User: The target is an anti-sigma factor antagonist from Saccharothrix: MAEQPDVERALSLETTETDGVVVVAVVGEVDMATSPPVRAEVSRRLDARPAALVLDLRRVVFFGTTGISMLVEAEHHARRLGVPLGIAANQACVLRPLAATEVDTLLTVRPDPAAAIEAVLPESQ

The starting minibinder is: SEEAIIARQMADHRGQVELWKGVEPDGEDNEELKKLLLRIPKKYKKELKKQLREARARRRARQ

A model of the two together, with the target as the first chain:
Amino acid sequence: MAEQPDVERALSLETTETDGVVVVAVVGEVDMATSPPVRAEVSRRLDARPAALVLDLRRVVFFGTTGISMLVEAEHHARRLGVPLGIAANQACVLRPLAATEVDTLLTVRPDPAAAIEAVLPESQ
Amino acid sequence: SEEAIIARQMADHRGQVELWKGVEPDGEDNEELKKLLLRIPKKYKKELKKQLREARARRRARQ
């Protein structure tokens, strides 16, 4: 089996879609080395113009400036397409960098995907 | 370790800032994005340096 330096930097994606809402779950560490596949998957899914997209970051264990940039860019891309974007996160390693940069005021951040979906869907009367 | 995590965040910060320096806005939407990205470096770098100082102090206190 391969030698295992990548366990420290491993990232995986689990994408699901229900009723036009896409949830991209990110597992592992988000940094400059691991973010390209996340950015690509999010861009691809946004370009298909789902009813909404949620980035589920609850299983992210490393997050910093690259992660913040990724979310800002995703929000900008989503707004350009008219696609609601939600962020699910509840752990300090994600929430603290977002609060320190005030980027959390520009995003819809909720503790879990169901709450994020509810917050961004346009079905409100 | 706590110090190692913060050092990684500082290295990640430096790398991403270098990428941002190369970004040229090409419209109203990209001007807004650029403004947002320019707010991040000063506050976050200061916060990371503060966290590193505190982590080092905690380590020294444990000796």

Where do they meet?

Reply: The binder lays two helices against the target. The first covers the target's loop residues Glu29, Asp31, Met32 and Phe62 and the start of a helix at Thr65 and Thr66. The second runs past the target's Val72 and His76 and a patch formed by Ile68, Pro97, Ala100 and Thr101. All structures and binding effects here are computed, not measured.

User: Call the best design so far the template; each swap is made on it. Binder Leu37 packs against target Val72. True or false: the Leu37→Tyr variant and the template are predicted to bind about equally?

Reply: False; the variant is predicted to bind better and becomes the template. Tyrosine gives up the Val72 contact but hydrogen-bonds to target Glu73, so its longer reach and hydroxyl probably help.

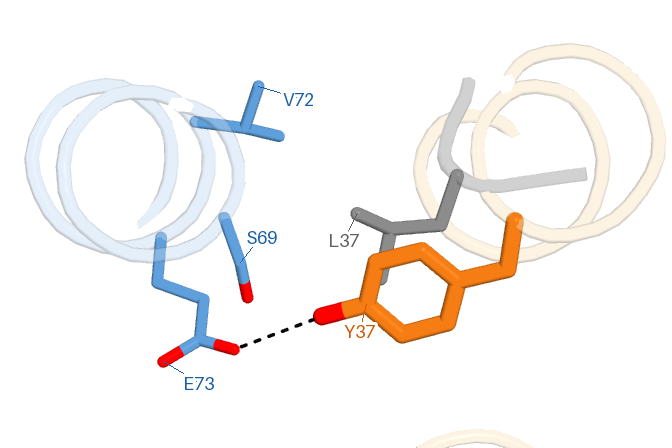
Leu37→Tyr beside target Ser69, Val72 and Glu73, with the old side chain gray, the new one orange and target residues blue. Each close-up shows one of several predicted models, with close polar atoms joined by dashes; some don't hold up in repeat predictions, and the text doesn't count them.

User: Binder Asp12 touches target Asp31 and hydrogen-bonds to the backbone of Met32, Thr65 and Thr66, and to Thr66's side chain. Characterise the predicted outcome of Asp12→His.

Reply: Severely impaired binding, so the template stays. The variant has no reliable modelled pose, and its contacts cannot be read. A small carboxylate suits the backbone NH groups exposed at the start of a helix, and a bulkier, mostly neutral ring probably cannot replace it.

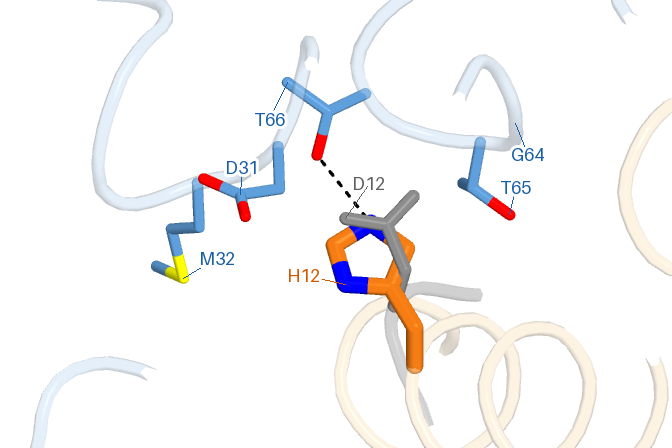
Asp12→His near target Asp31, Met32, Gly64, Thr65 and Thr66.

User: Binder Gln16 and Trp20 both lie against target Thr65 and Ser69. Gln16 also hydrogen-bonds to Thr66, and Trp20 to Ser69. Is Gln16→Leu/Trp20→Leu a poorer predicted binder than the template?

Reply: Yes, far poorer, and it is dropped. Leu16 touches only Thr65, Leu20 makes no lasting contact, and binder Tyr37 loses its bond to Glu73. Leucine side chains cannot hydrogen-bond to these target hydroxyls, a likely cost, though neither swap can be blamed alone.

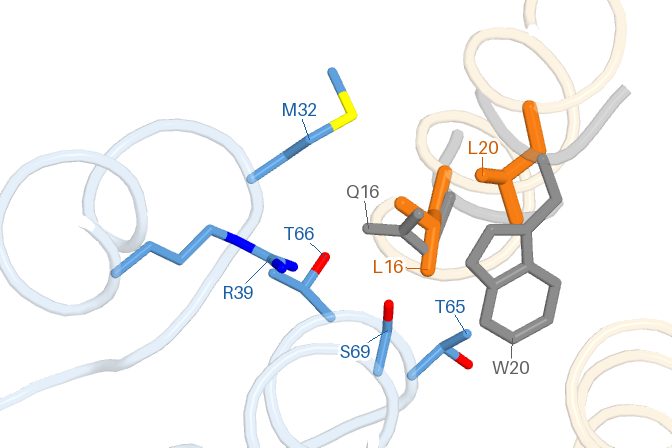
Gln16→Leu/Trp20→Leu near target Met32, Thr65, Thr66 and Ser69.

User: Were the binder to carry just Gln16→Met, at that position over target Thr65, Thr66 and Ser69, how would it fare?

Reply: It is predicted to bind worse than the template, which stays. Methionine packs against target Met32, Thr65 and Thr66, but the Thr66 hydrogen bond goes, as does binder Trp20's bond to Ser69. Nonpolar packing seems a poor substitute for the amide.

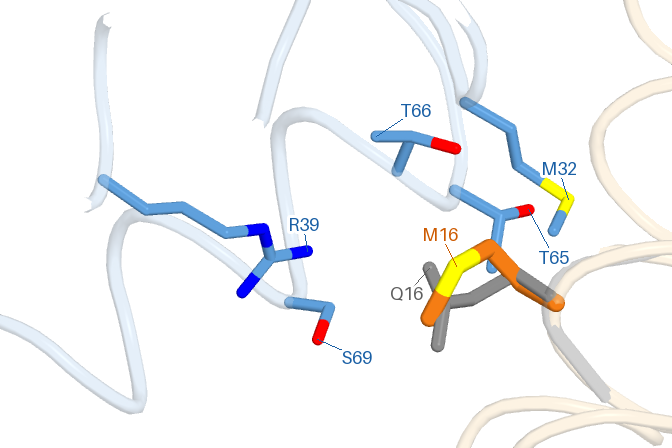
Gln16→Met near target Met32, Thr65, Thr66 and Ser69.

User: In the template, the backbone of binder Asp29 hydrogen-bonds to target His76. I need predicted binding at least as good as the template's. Does Asp29→Arg clear that bar?

Reply: Yes, it roughly matches the template, though it does not replace it. Arginine has no persistent target contact, which suggests that neither the backbone bond nor the charge here matters much.

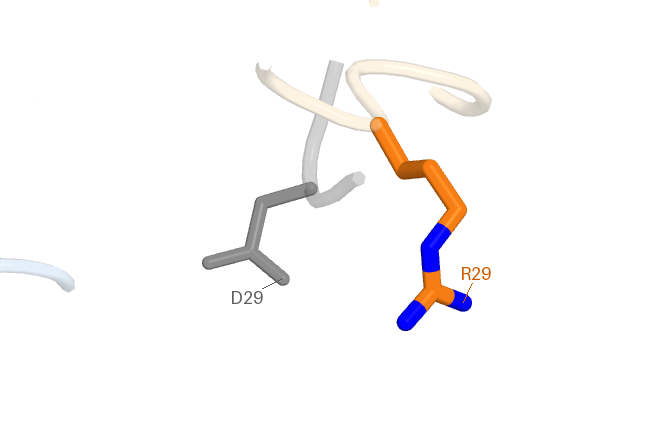
Asp29→Arg, with the old binder laid onto the new pose and no target residue near enough to draw.

User: Binder Tyr44 sits on target Ile68, Pro97, Ala100 and Thr101. True or false: Tyr44→Trp leaves predicted binding about equal?

Reply: False; it is predicted to be worse, and Tyr44 stays. Tryptophan adds contact with target Gly64 and a hydrogen bond to Thr65, but loses Ile68. The larger ring may seat less well in this patch despite its new contacts.

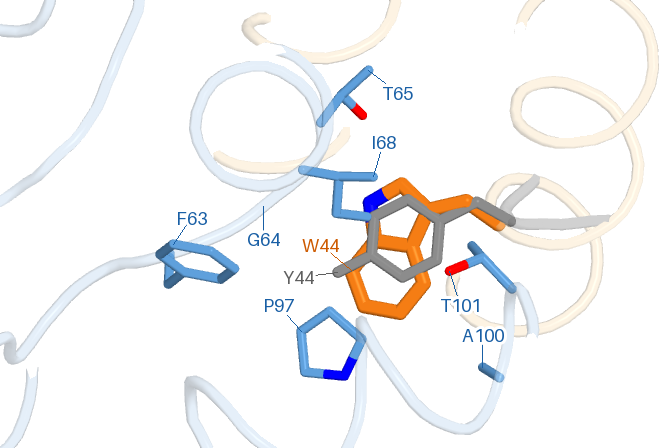
Tyr44→Trp among target Gly64, Thr65, Ile68, Pro97, Ala100 and Thr101.

User: Binder Arg8 forms salt bridges with target Glu29 and Asp31 and rests on Phe62. What is the predicted outcome of Arg8→Leu?

Reply: Impaired binding, so the swap is dropped. Leucine keeps only the Phe62 contact. Leaving the acidic pair without a polar partner is the likely cost, and a new salt bridge elsewhere, from binder Glu32 to target Arg79, does not make up for it.

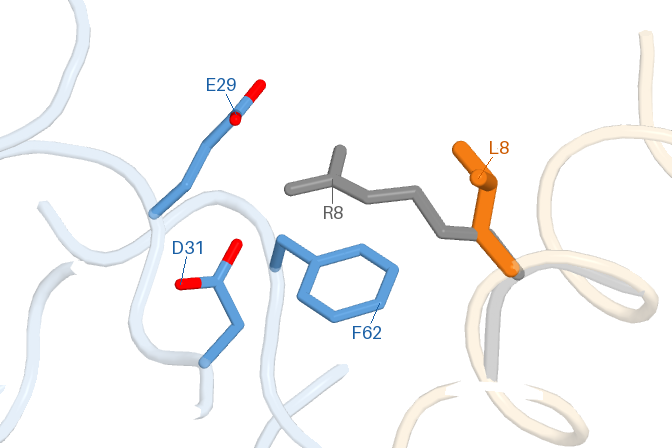
Arg8→Leu beside target Glu29, Asp31 and Phe62.

User: Binder His13 packs against target Thr65 and hydrogen-bonds to it. Is His13→Asn predicted to be a poorer binder?

Reply: No, a better one, and it becomes the template. Asparagine keeps both interactions, so the local contacts do not explain the gain. Elsewhere, binder Tyr37 settles against target Ser69 and Val72 while Gln16, Leu19 and Trp20 shed some packing, so the smaller side chain may let the helices reseat.

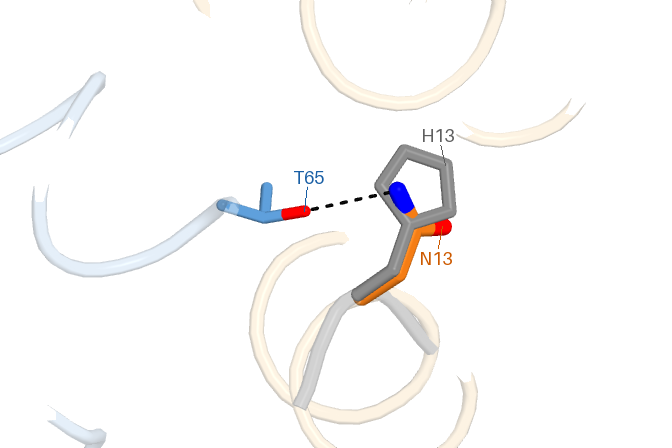
His13→Asn beside target Thr65.

User: Binder Ile5 only grazes target Phe62. How would a binder carrying Ile5→Thr fare?

Reply: It is expected to be on par with the template, which is kept. Threonine does pack against Phe62, but this peripheral contact appears to count for little.

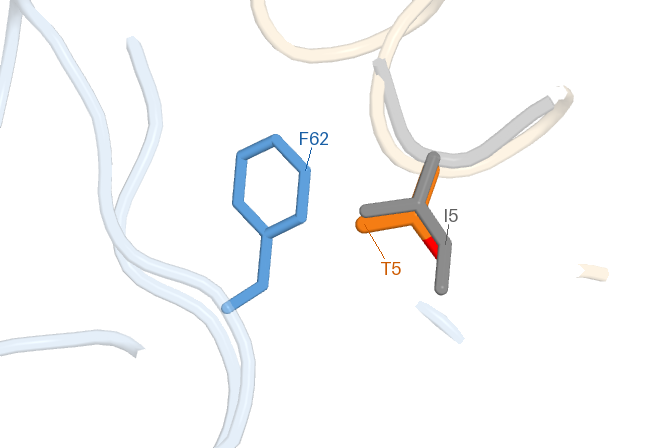
Ile5→Thr beside target Phe62.

User: Binder Pro41, in the second helix, packs against target Thr65. Does Pro41→Ala at least match the template's predicted binding?

Reply: Yes, and surpasses it, becoming the new template. Alanine hardly reaches Thr65, but binder Gln16 gains a hydrogen bond to target Ser69, Leu19 regains Met32 and Ile40 meets Thr101. Proline lacks the backbone NH that a helix uses for bonding, so removing it may let this helix sit better.

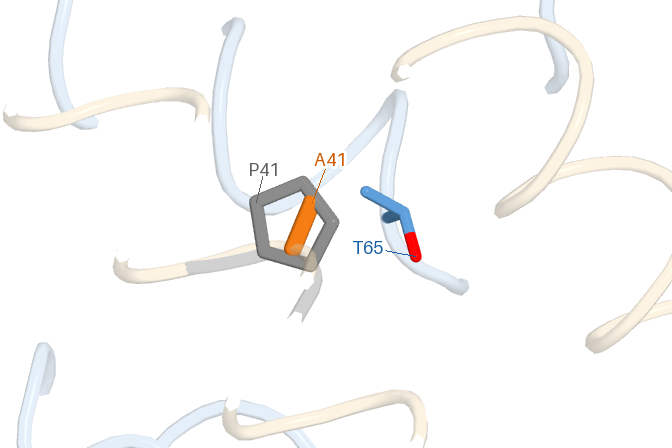
Pro41→Ala beside target Thr65.

User: Binder Glu47 touches target Ala100. True or false: Glu47→Lys and the template are predicted to bind about equally?

Reply: True, and the template stays. Lysine touches Ala100 too, and that methyl side chain offers no charge to pair with, which probably explains the indifference.

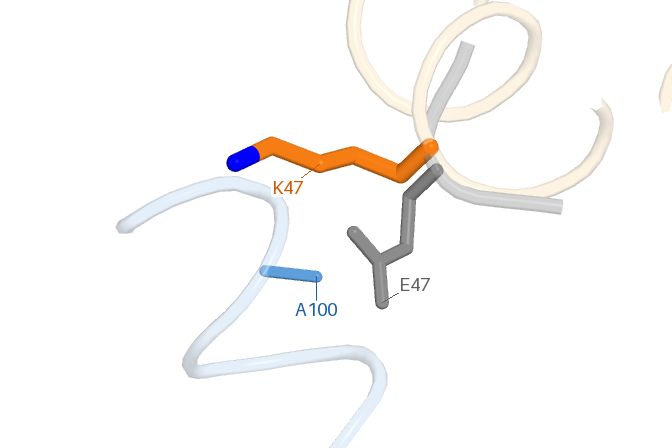
Glu47→Lys beside target Ala100.

User: For that same residue against Ala100, characterise the predicted outcome of Glu47→Asp.

Reply: Essentially unchanged binding, so Glu47 remains. The shorter acid still reaches Ala100. The position seems tolerant of changes in both length and charge.

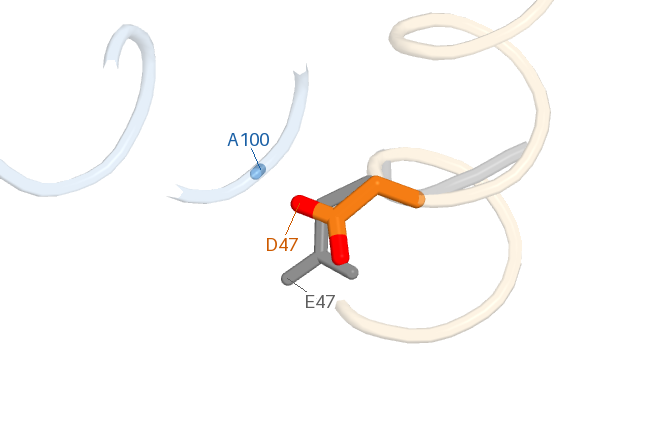
Glu47→Asp beside target Ala100.

User: Binder Arg8 still pairs with target Glu29 and Asp31 and rests on Phe62, close to the target's like-charged Arg9. Is Arg8→Trp a poorer predicted binder?

Reply: No, an equivalent one, and it is not adopted. Tryptophan packs against Glu29 and Phe62 and hydrogen-bonds to Asp31. Positive charge therefore looks dispensable: unlike leucine, the indole keeps a polar link to Asp31, and it also avoids repulsion from Arg9.

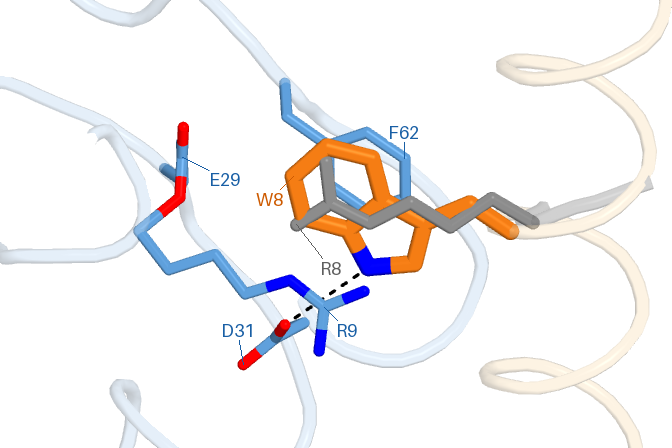
Arg8→Trp near target Arg9, Glu29, Asp31 and Phe62.

User: With binder Arg8 bridging to the acidic pair and Asp12 bonded to the backbone of target Met32, Thr65 and Thr66, how would Arg8→Gln/Asp12→Asn fare?

Reply: It is predicted to bind worse, and the template stays. Gln8 touches only Phe62. Asn12 keeps its bonds to Thr66 but loses Asp31, Met32 and Thr65. The neutral amides apparently rebuild only part of the polar network, though the cost cannot be divided between them.

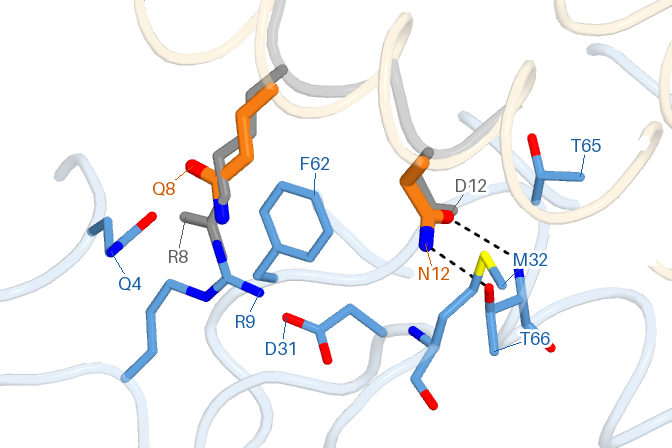
Arg8→Gln/Asp12→Asn near target Asp31, Met32, Phe62, Thr65 and Thr66.

User: Binder Tyr37 now lies against target Ser69 and Val72, and Ala41 just brushes Thr65. Does Tyr37→Leu/Ala41→Phe at least match the template's predicted binding?

Reply: Yes, it exceeds it and becomes the template. Leu37 keeps both contacts, and Phe41 covers Thr65 and Ser69. Binder Trp20 takes over from Gln16 in bonding to Ser69 and also packs against Glu73. The ring at 41 may fill space that alanine leaves empty while leucine makes room, but the credit belongs to the pair.

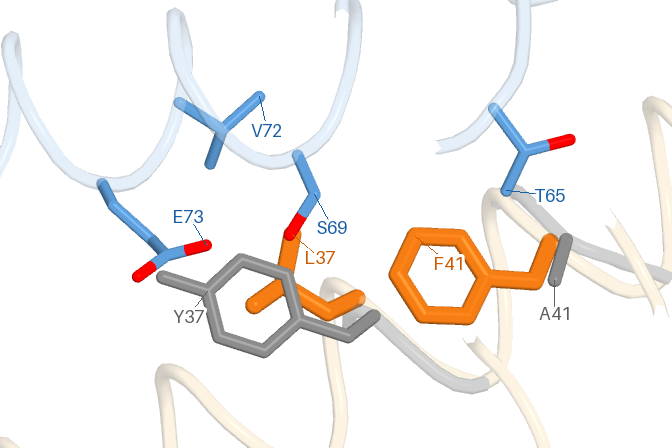
Tyr37→Leu/Ala41→Phe along target Thr65, Ser69, Val72 and Glu73.

User: Binder Tyr44 now touches target Gly64, Thr65, Ile68, Pro97, Ala100 and Thr101. True or false: Tyr44→Phe is predicted to bind about as well?

Reply: True, and the template keeps tyrosine. Phenylalanine holds all those contacts except Ala100, suggesting that the ring does the work and the hydroxyl adds little.

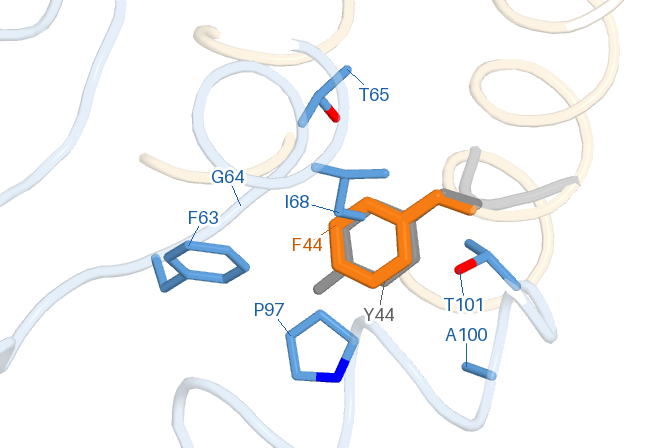
Tyr44→Phe among target Gly64, Thr65, Ile68, Pro97, Ala100 and Thr101.

User: Which design is best overall?

Reply: The template that comes from Tyr37→Leu/Ala41→Phe: SEEAIIARQMADNRGQVELWKGVEPDGEDNEELKKLLLRIFKKYKKELKKQLREARARRRARQ

Its net changes are His13→Asn/Pro41→Phe, since position 37 is back to leucine. It is predicted to bind far better than the starting design, with a confidently modelled interface.

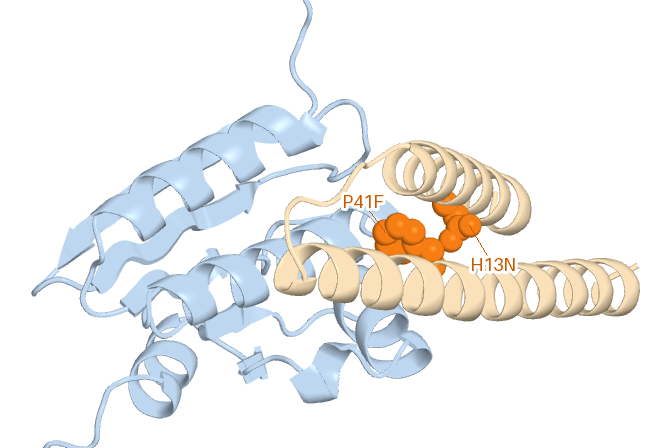
The whole final complex, with the target pale blue, the binder pale orange and side chains that differ from the start as orange spheres.

User: So what does this target want from a binder?

Reply: On the binder's first helix, the predictions favor precise polar contacts around target Thr65 and Thr66: aspartate at 12 for the exposed backbone, asparagine at 13 and glutamine at 16. Trp20 adds a bond to Ser69, although it is never varied alone. Position 8 does best with a side chain that covers Phe62 and bonds to Asp31, as arginine and tryptophan do.

On the second helix, they favor nonpolar packing: Leu37 together with Phe41 over target Thr65, Ser69 and Val72, and tyrosine or phenylalanine at 44 against Ile68, Pro97 and Thr101. Binder Ile40 on target Val103 and Lys43 paired with Glu102 also contribute contacts but are untested, while positions 5, 29 and 47 tolerate the swaps tried.

The predictions argue against histidine at 12, nonpolar replacements at 16, leucine at 8, proline at 41, tryptophan at 44, and turning Arg8 and Asp12 into amides together.